An antibody Fv against a helical surface of a DUF3870 protein

The surface covered by the binder was a largely helical patch of a DUF3870 domain-containing protein from Eubacteriales, where hydrophobic side chains lay among charged and polar ones. Nothing was tested at the bench; all structures and effects on binding were computed predictions.

Target sequence: MKTYSEDTVYFISYAKLPMEISAANMHKVVGVGLVINRNTGVIEDSSCTLITEEARSFLKQLIVGHNLHEEGIEPLIEKIKCRFHGLSQKAICVALKGTYDRYVIWKNEMTTK

Starting Fv: VH: EVQLVESGGGLIQPGGSLRLSCVVSGFNNEVRIISWIRQAPGKGLEWVSVIISPTYTLYADSVKGRFTISRDSSQNTLYLQMNSLRAEDTAVYYCARIRRKGSAWGQGTLVTVSS VL: DIQMTQSPSPLSASVGDRVTITCQASQDLLNKQNWYQQKPGKAPKLLIHDTSKLAAGVPSRFSGSGSGTDFTFTISSLQPEDIATYYCQQRNFLQNTFGGGTKVEIK

Backbone model:
């Protein structure tokens, strides 16, 4: 069972998959969740709603360890575009950007200075 | 502490274009949500634009379609590309970091749109 | 855009007077409403955040109150150094819009 320190927070966003990916379900979504250390900006864990374990594990390896405070989101998006060539790539990037945006908006509200 | 320095202002004719820069420093492992705010001579403050991320930007109705906010890959320089300038765009342009309990502002850069 | 309507504008008062400025928003701000002071040639200075909380170093003669869409800024006893323009601002939406400002002058 994985535990997360008191310094971490969780954010998630969803994006629609292209209709070509889900012929039987026109409204499928993919979610990308991030466990973020709010003091360091490091992503400590991630999850996604992809069906196959290999896809989930591969994306996790690309995502975990990235520093959102120092690097922003774009280097991570480019890494995914370069290395993850599934039909869900665009939806994953949209969801990831949404999760990032929600985190930075939340973090901007939480500072004491 | 956080410092912001605007540059790129000047005199331009109506219909012209101008690009403003805002160099930020003193961010200490922090998120960087930065806004452009302007003030016409003798008038009040007007929010213009904010950048959350390269793909999440917002604009005041008065500048939509004419102005574009962006940020370089280092996140240390913001830009405001101003096209189709009008006389009513004449103002001092500030970049600012607006937080819950405080704000940091640059000194401003003057843009004058006049024939 | 969220509309922020301030009144009065302008305002004249005597030293020692209680000064009241109001601000009305076009939508509920969930207490995420600020007051700024701006003196000529200077950047705005935050006085009140979250409707009623004083920013660091701000004198206690300044106060804020309100809820929802209606907000009030008060100077309990006007001092000569308080001559400035005062702005309400909202932070509930990312379009951090300002009111039109209230210039406070001494009679």
């Amino acid at each position: 069972m994985k535990t997360y320190s008191e310094d971490t927070v969780y954010f998630i966003s969803y994006a629609k998959l292209p209709m070509e990916i889900s012929a039987a379900n026109m409204h499928k979504v993919v979610g990308v969740g991030l466990v973020i250390n709010r003091n360091t900006g490091v992503i400590e864990d991630s999850s996604c709603t992809l069906i196959t374990e290999e896809a989930r594990s591969f994306l996790k390896q690309l995502i975990v360890g990235h520093n959102l405070h120092e690097e922003g989101i774009e280097p991570l998006i480019e890494k995914i575009k370069c290395r993850f060539h599934g039909l869900s790539q665009k939806a994953i990037c949209v969801a990831l950007k949404g999760t990032y945006d929600r985190y930075v908006i939340w973090k901007n509200e939480m500072t004491t200075k | 502490e956080v410092q912001l320095v605007e540059s790129g202002g000047g005199l331009i004719q109506p219909g012209g274009s101008l690009r403003l820069s805002c160099v930020v420093s003193g961010f200490n492992n922090e998120v960087r949500i930065i806004s452009w705010i302007r003030q016409a001579p003798g008038k009040g403050l007007e929010w213009v634009s904010v950048i959350i991320s390269p793909t999440y930007t917002l604009y005041a109705d008065s500048v939509k379609g004419r102005f574009t906010i962006s940020r370089d890959s280092s996140q240390n320089t913001l830009y405001l590309q101003m096209n189709s300038l009008r006389a009513e765009d004449t103002a001092v342009y500030y970049c600012a970091r607006i937080r819950r309990k405080g704000s940091a502002w640059g000194q401003g850069t003057l843009v004058t749109v006049s024939s | 855009d969220i509309q922020m309507t301030q009144s009065p504008s302008p305002l004249s008062a005597s030293v020692g007077d209680r000064v009241t400025i109001t601000c009305q928003a076009s939508q509920d701000l969930l207490n995420k409403q600020n007051w700024y002071q701006q003196k000529p040639g200077k950047a705005p200075k935050l006085l009140i955040h979250d409707t009623s909380k004083l920013a660091a170093g701000v004198p206690s003669r300044f106060s804020g109150s309100g809820s929802g869409t209606d907000f009030t800024f008060t100077i309990s006893s006007l001092q000569p150094e308080d001559i400035a323009t005062y702005y309400c601002q909202q932070r509930n939406f990312l379009q951090n819009t300002f009111g039109g400002g209230t210039k406070v002058e001494i009679k």

Numbering is sequential along each chain rather than by an antibody scheme. Binder residues are marked HC (heavy chain) or LC (light chain), and unmarked residues belong to the target. Initially, HC V31, HC I33 and HC I52 together covered V104 and I105. HC N29 met H69, HC S53 hydrogen-bonded to target D101, CDR-H3 reached N108, and LC R91 formed a salt bridge with E109.

The first variant combined HC R32Y with HC K101D, and the modelled interface improved. In CDR-H3, the lysine had only grazed T111 and K113, whereas the aspartate lay against T111 and hydrogen-bonded to T112. A short acid plausibly suited these hydrogen-bond donors. The CDR-H1 tyrosine made no lasting contact, although an indirect contribution remained possible. Both mutations were kept.

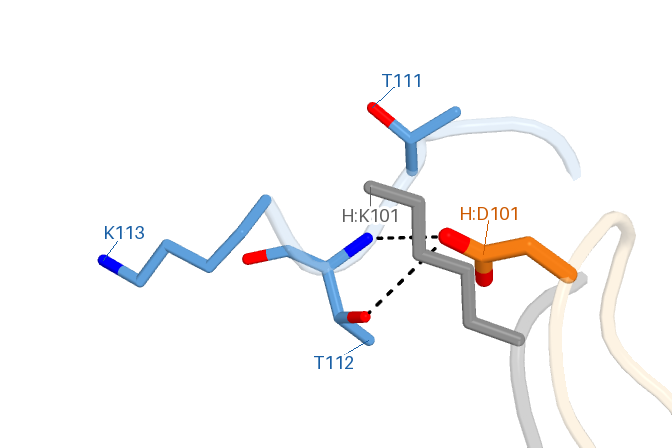
HC K101D beside T111, T112 and K113, with the old side chain gray, the new one orange and target residues blue. Throughout, dashed lines are the polar contacts of just the one model drawn; the text counts only contacts that most of the models share.

HC N29Y with LC R91Y was predicted to be severely damaging. The asparagine's hydrogen bonds to T40 and H69 vanished, as did the CDR-L3 salt bridge to E109. Neither tyrosine found a firm replacement contact, and the binder shifted.

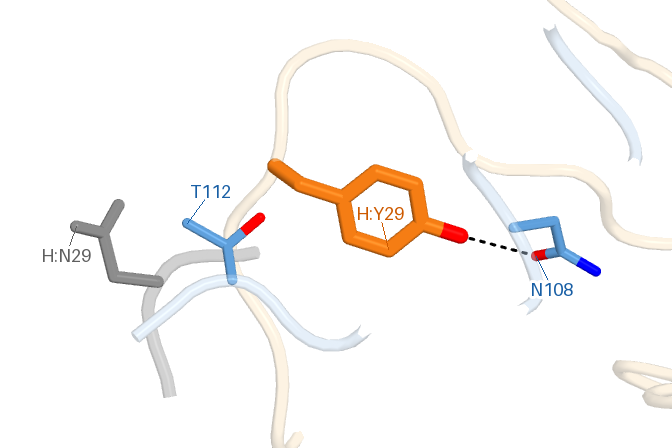
HC N29Y with N108 and T112, the old binder overlaid on the new pose.

With HC S53Y and LC L94Y, the modelled interface deteriorated sharply. The serine had rested on Y100 while bonding to target D101, and the leucine had brushed I105. The variant could not be placed reliably, so crowding by the two rings was only a possible explanation.

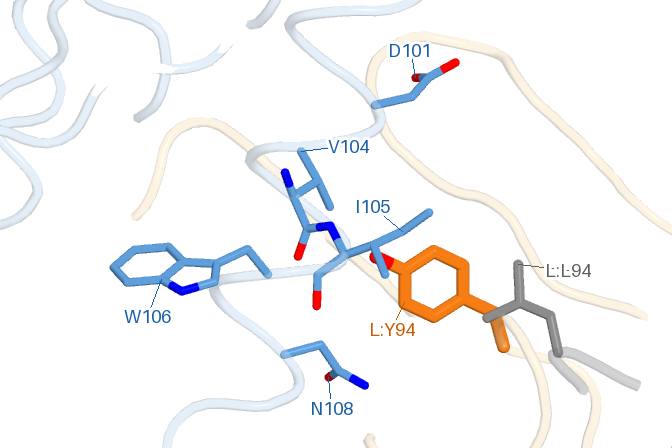
LC L94Y near target D101, V104, I105, W106 and N108, overlaid on the earlier pose.

The neighbouring CDR-H2 mutations HC P54A and HC T55L were predicted to be damaging. Both positions retained their partners, E74 and K97 respectively, and the alanine added a backbone hydrogen bond, while HC R99 left T112. These contacts explained little; losing proline's rigidity may have mattered.

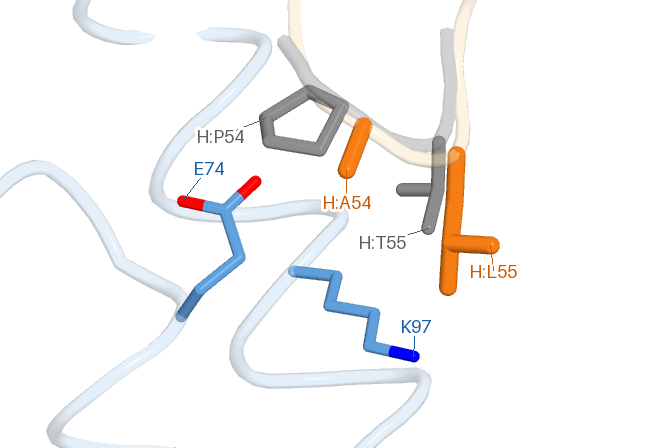
HC P54A and HC T55L beside E74 and K97.

When HC N29Y was paired with HC Y56T, the modelled interface deteriorated greatly. The threonine hydrogen-bonded to target D101, where the ring had packed, but HC Y29 again lost T40 and H69, and the binder sat differently. The repetition suggested that this CDR-H1 site accommodated a large ring poorly.

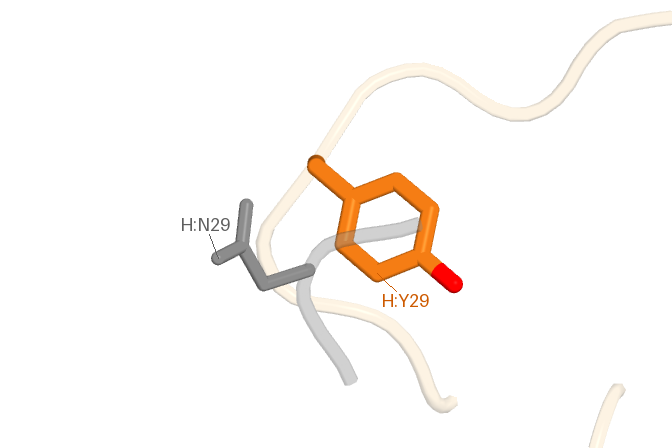
HC N29Y, with the old binder superimposed on the new pose.

HC T55S and HC R100K were predicted to be tolerated, leaving the design about level. Their respective contacts with K97 and E109 loosened, but the exchanges preserved a hydroxyl and a positive charge, perhaps limiting the cost. The pair was not adopted.

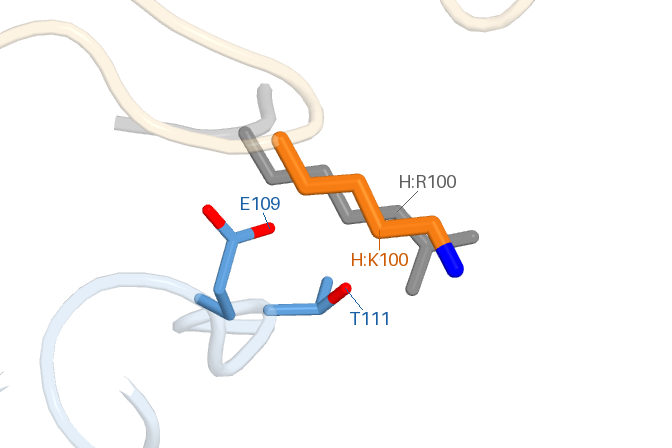
HC R100K beside E109 and T111.

Combining HC E30K with HC T55S was predicted to be advantageous. The glutamate had scarcely reached H69; the lysine formed a main-chain hydrogen bond with it and lay along E70 and E71. Reversing the charge probably suited this acidic patch, although that mutation was never tried alone. The serine only skimmed K97 and target D101, while HC V31 gained Y103. Both mutations entered the best design so far.

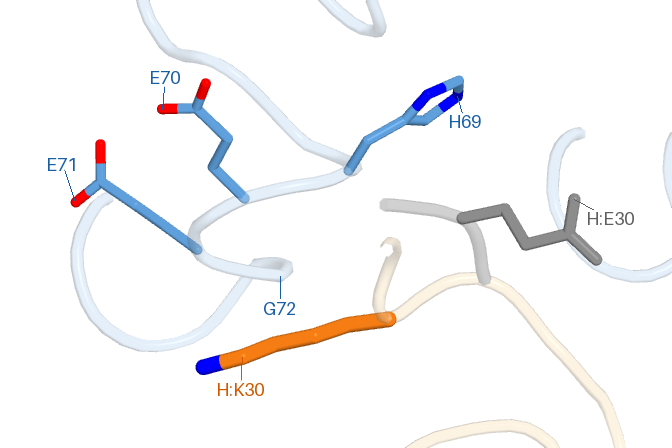
HC E30K with H69, E70, E71 and G72, the old binder overlaid on the new pose.

The modelled interface deteriorated with HC I52Y and HC Y56V. The isoleucine had spanned target D101, V104 and I105, whereas its replacement met Y100 and V104. The valine took over the original patch, but in a different binding pose, suggesting that aromatic and branched side chains were not interchangeable within CDR-H2.

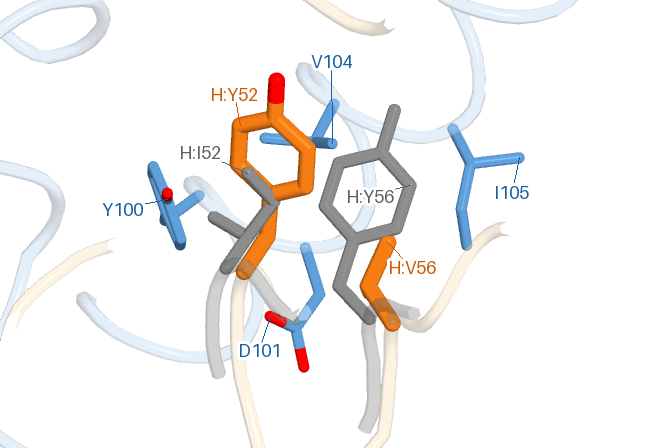
HC I52Y and HC Y56V with target Y100, D101, V104 and I105, the old binder overlaid on the new pose.

HC S53I together with HC S55D was predicted to be highly damaging. Isoleucine, lacking a hydroxyl, gave up the hydrogen bond to target D101. The aspartate moved from the edge of K97 to G72 and E74, and the displaced binder lost CDR-H1 contacts with H69 and E71.

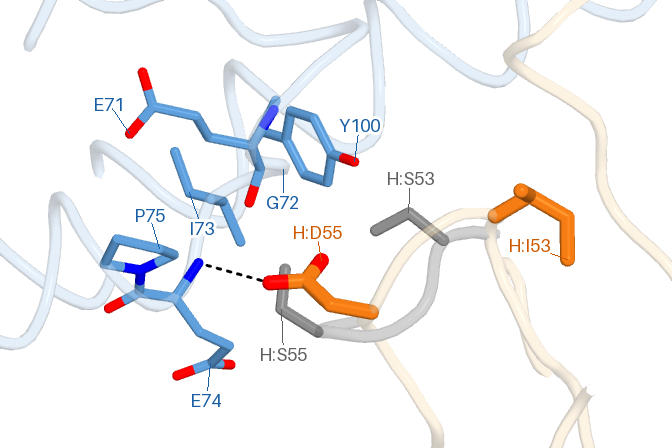
HC S53I and HC S55D near G72, E74 and Y100, the old binder overlaid on the new pose.

After HC Y32L and HC R99G, the modelled interface deteriorated markedly. Neither the old nor the new residues touched the target more than lightly, yet the binder shifted and lost contacts with H69 and E70. The original side chains may have supported the shapes of their loops.

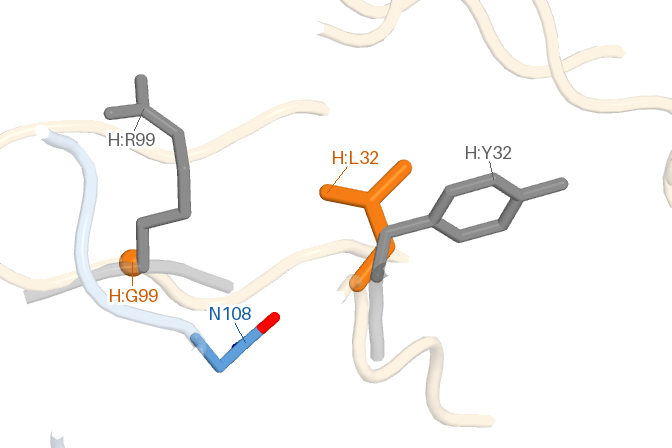
HC Y32L and HC R99G near N108, the old binder overlaid on the new pose.

For HC I33N with HC I52L, the prediction was severe damage, and no dependable pose emerged. Both isoleucines had covered V104 and I105. A polar amide and a differently branched side chain presumably matched that hydrophobic surface poorly.

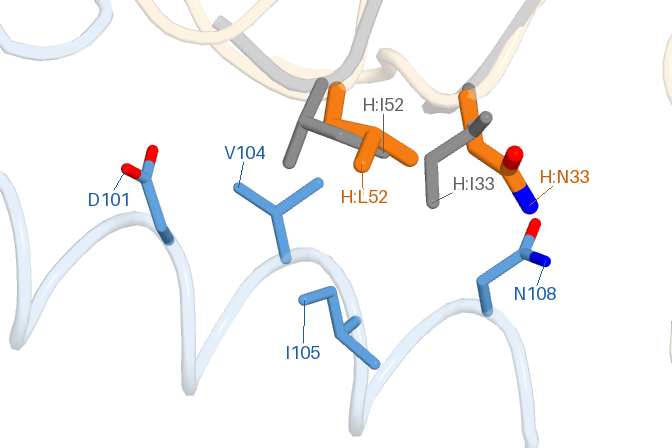
HC I33N and HC I52L near target D101, V104, I105 and N108, overlaid on the earlier pose.

HC I33P with LC R91Y was predicted to be very damaging, again leaving the binder's position uncertain. The pair removed both the isoleucine lying on V104, I105 and N108 and the arginine paired with E109. Proline might also have distorted the backbone.

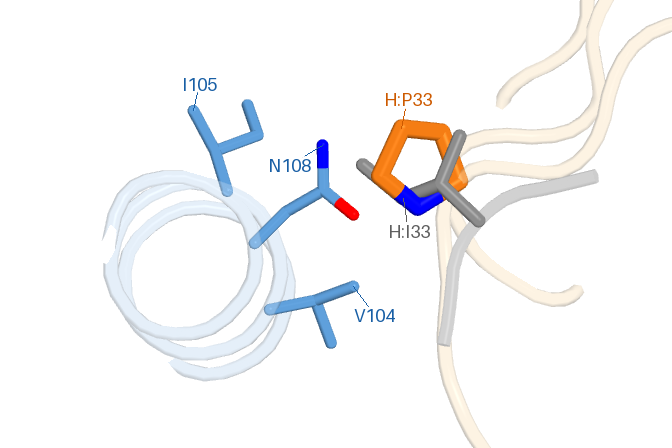
HC I33P near V104, I105 and N108, overlaid on the earlier pose.

HC N29S and HC R99A left the modelled interface essentially unchanged. Serine still rested on H69, and alanine, like the arginine before it, made only glancing contacts around N108. The long side chain therefore seemed dispensable here. Neither mutation was retained.

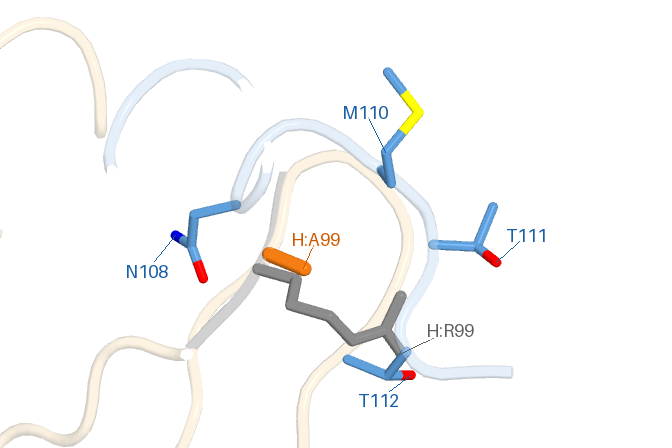
HC R99A beside N108, M110, T111 and T112.

With HC N29L and HC I98T, the modelled interface deteriorated steeply. The leucine did not maintain contact with H69, and the threonine lost its predecessor's backbone hydrogen bond to N108. HC V31 also came away from Y103 and V104, losses that new hydrogen bonds from CDR-H1 apparently could not offset.

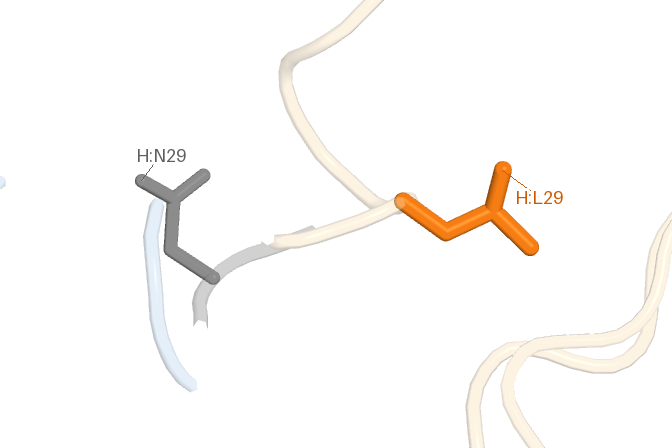
HC N29L, with the old binder superimposed on the new pose.

HC G102D and LC R91L were predicted to be advantageous. Where glycine had made no stable contact, the aspartate reached T111. The leucine gave up the salt bridge to E109, which was thus not essential in this setting. N108 exchanged its hydrogen bond with HC I98 for bonds with HC V31 and HC R97. The mutations' contributions could not be separated, and both were carried forward.

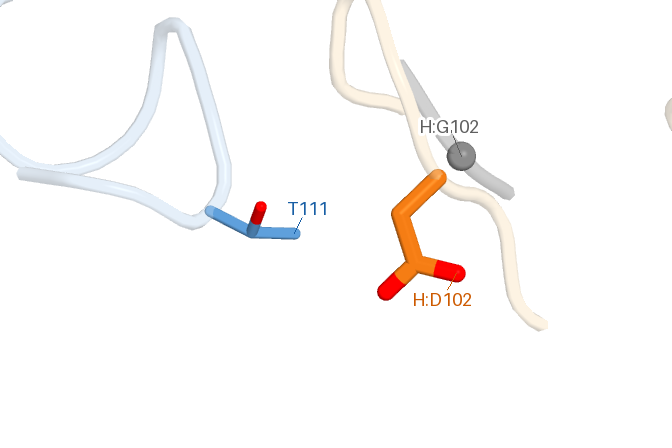
HC G102D beside T111.

Adding HC N29S and HC L58N to the best design so far made the modelled interface deteriorate. Serine kept the H69 contact, and HC position 58 had no steady partner before or after. The cost was presumably indirect: despite gains elsewhere, HC V31 and HC R97 lost their bonds to N108.

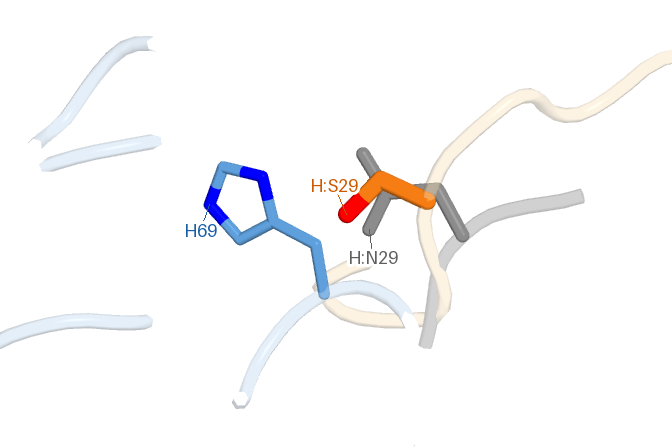
HC N29S beside H69.

HC K30L with HC D101F was predicted to be damaging. Leucine preserved the main-chain bond to H69 and the packing against E70 and E71, but offered no complementary charge. Phenylalanine still covered M110 and T111 but lost the hydrogen bonds to T111, and bonds to N108 disappeared too. Packing alone seemed insufficient at these polar edges.

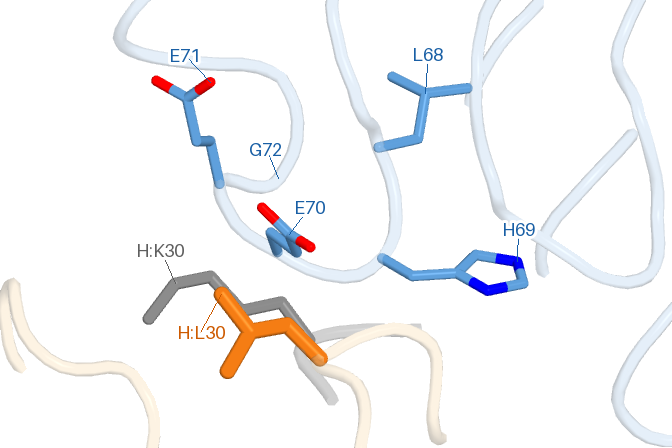
HC K30L beside L68, H69, E70, E71 and G72.

The best design overall carried HC E30K, HC R32Y, HC T55S, HC K101D, HC G102D and LC R91L. Its interface was confidently modelled and greatly improved over the start.

Final Fv: VH: EVQLVESGGGLIQPGGSLRLSCVVSGFNNKVYIISWIRQAPGKGLEWVSVIISPSYTLYADSVKGRFTISRDSSQNTLYLQMNSLRAEDTAVYYCARIRRDDSAWGQGTLVTVSS VL: DIQMTQSPSPLSASVGDRVTITCQASQDLLNKQNWYQQKPGKAPKLLIHDTSKLAAGVPSRFSGSGSGTDFTFTISSLQPEDIATYYCQQLNFLQNTFGGGTKVEIK

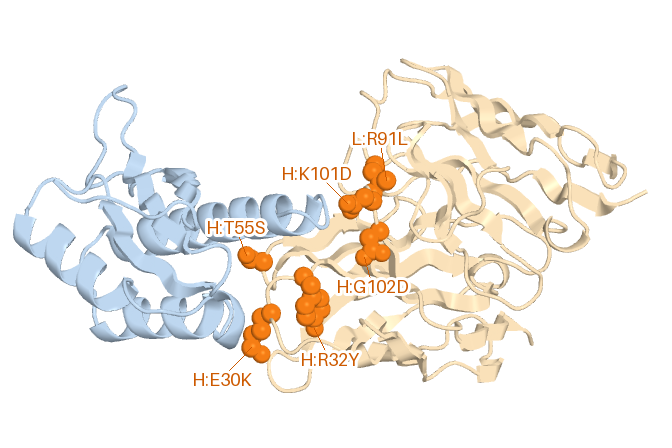
The final complex, with the target pale blue, the binder pale orange and side chains differing from the start as orange spheres.

Because mutations came in pairs, preferences at single positions remained inferences. The predictions favored a centre of branched hydrophobic residues, HC V31, HC I33 and HC I52, over V104 and I105, with the small hydroxyl of HC S53 bonded to target D101 and hydrogen bonds maintained to N108. At one edge, they favored a small polar residue at HC position 29 against H69 and a positive side chain at HC position 30 beside E70 and E71. At the other, they favored aspartates at HC positions 101 and 102 around T111, with HC R100 pairing with E109 and leucine accepted at LC position 91. They argued against bulky side chains at HC positions 29 and 53, asparagine or proline at HC position 33, reshaping HC I52, tyrosine at LC position 91, and replacing the charged HC K30 and HC D101 with hydrophobic residues.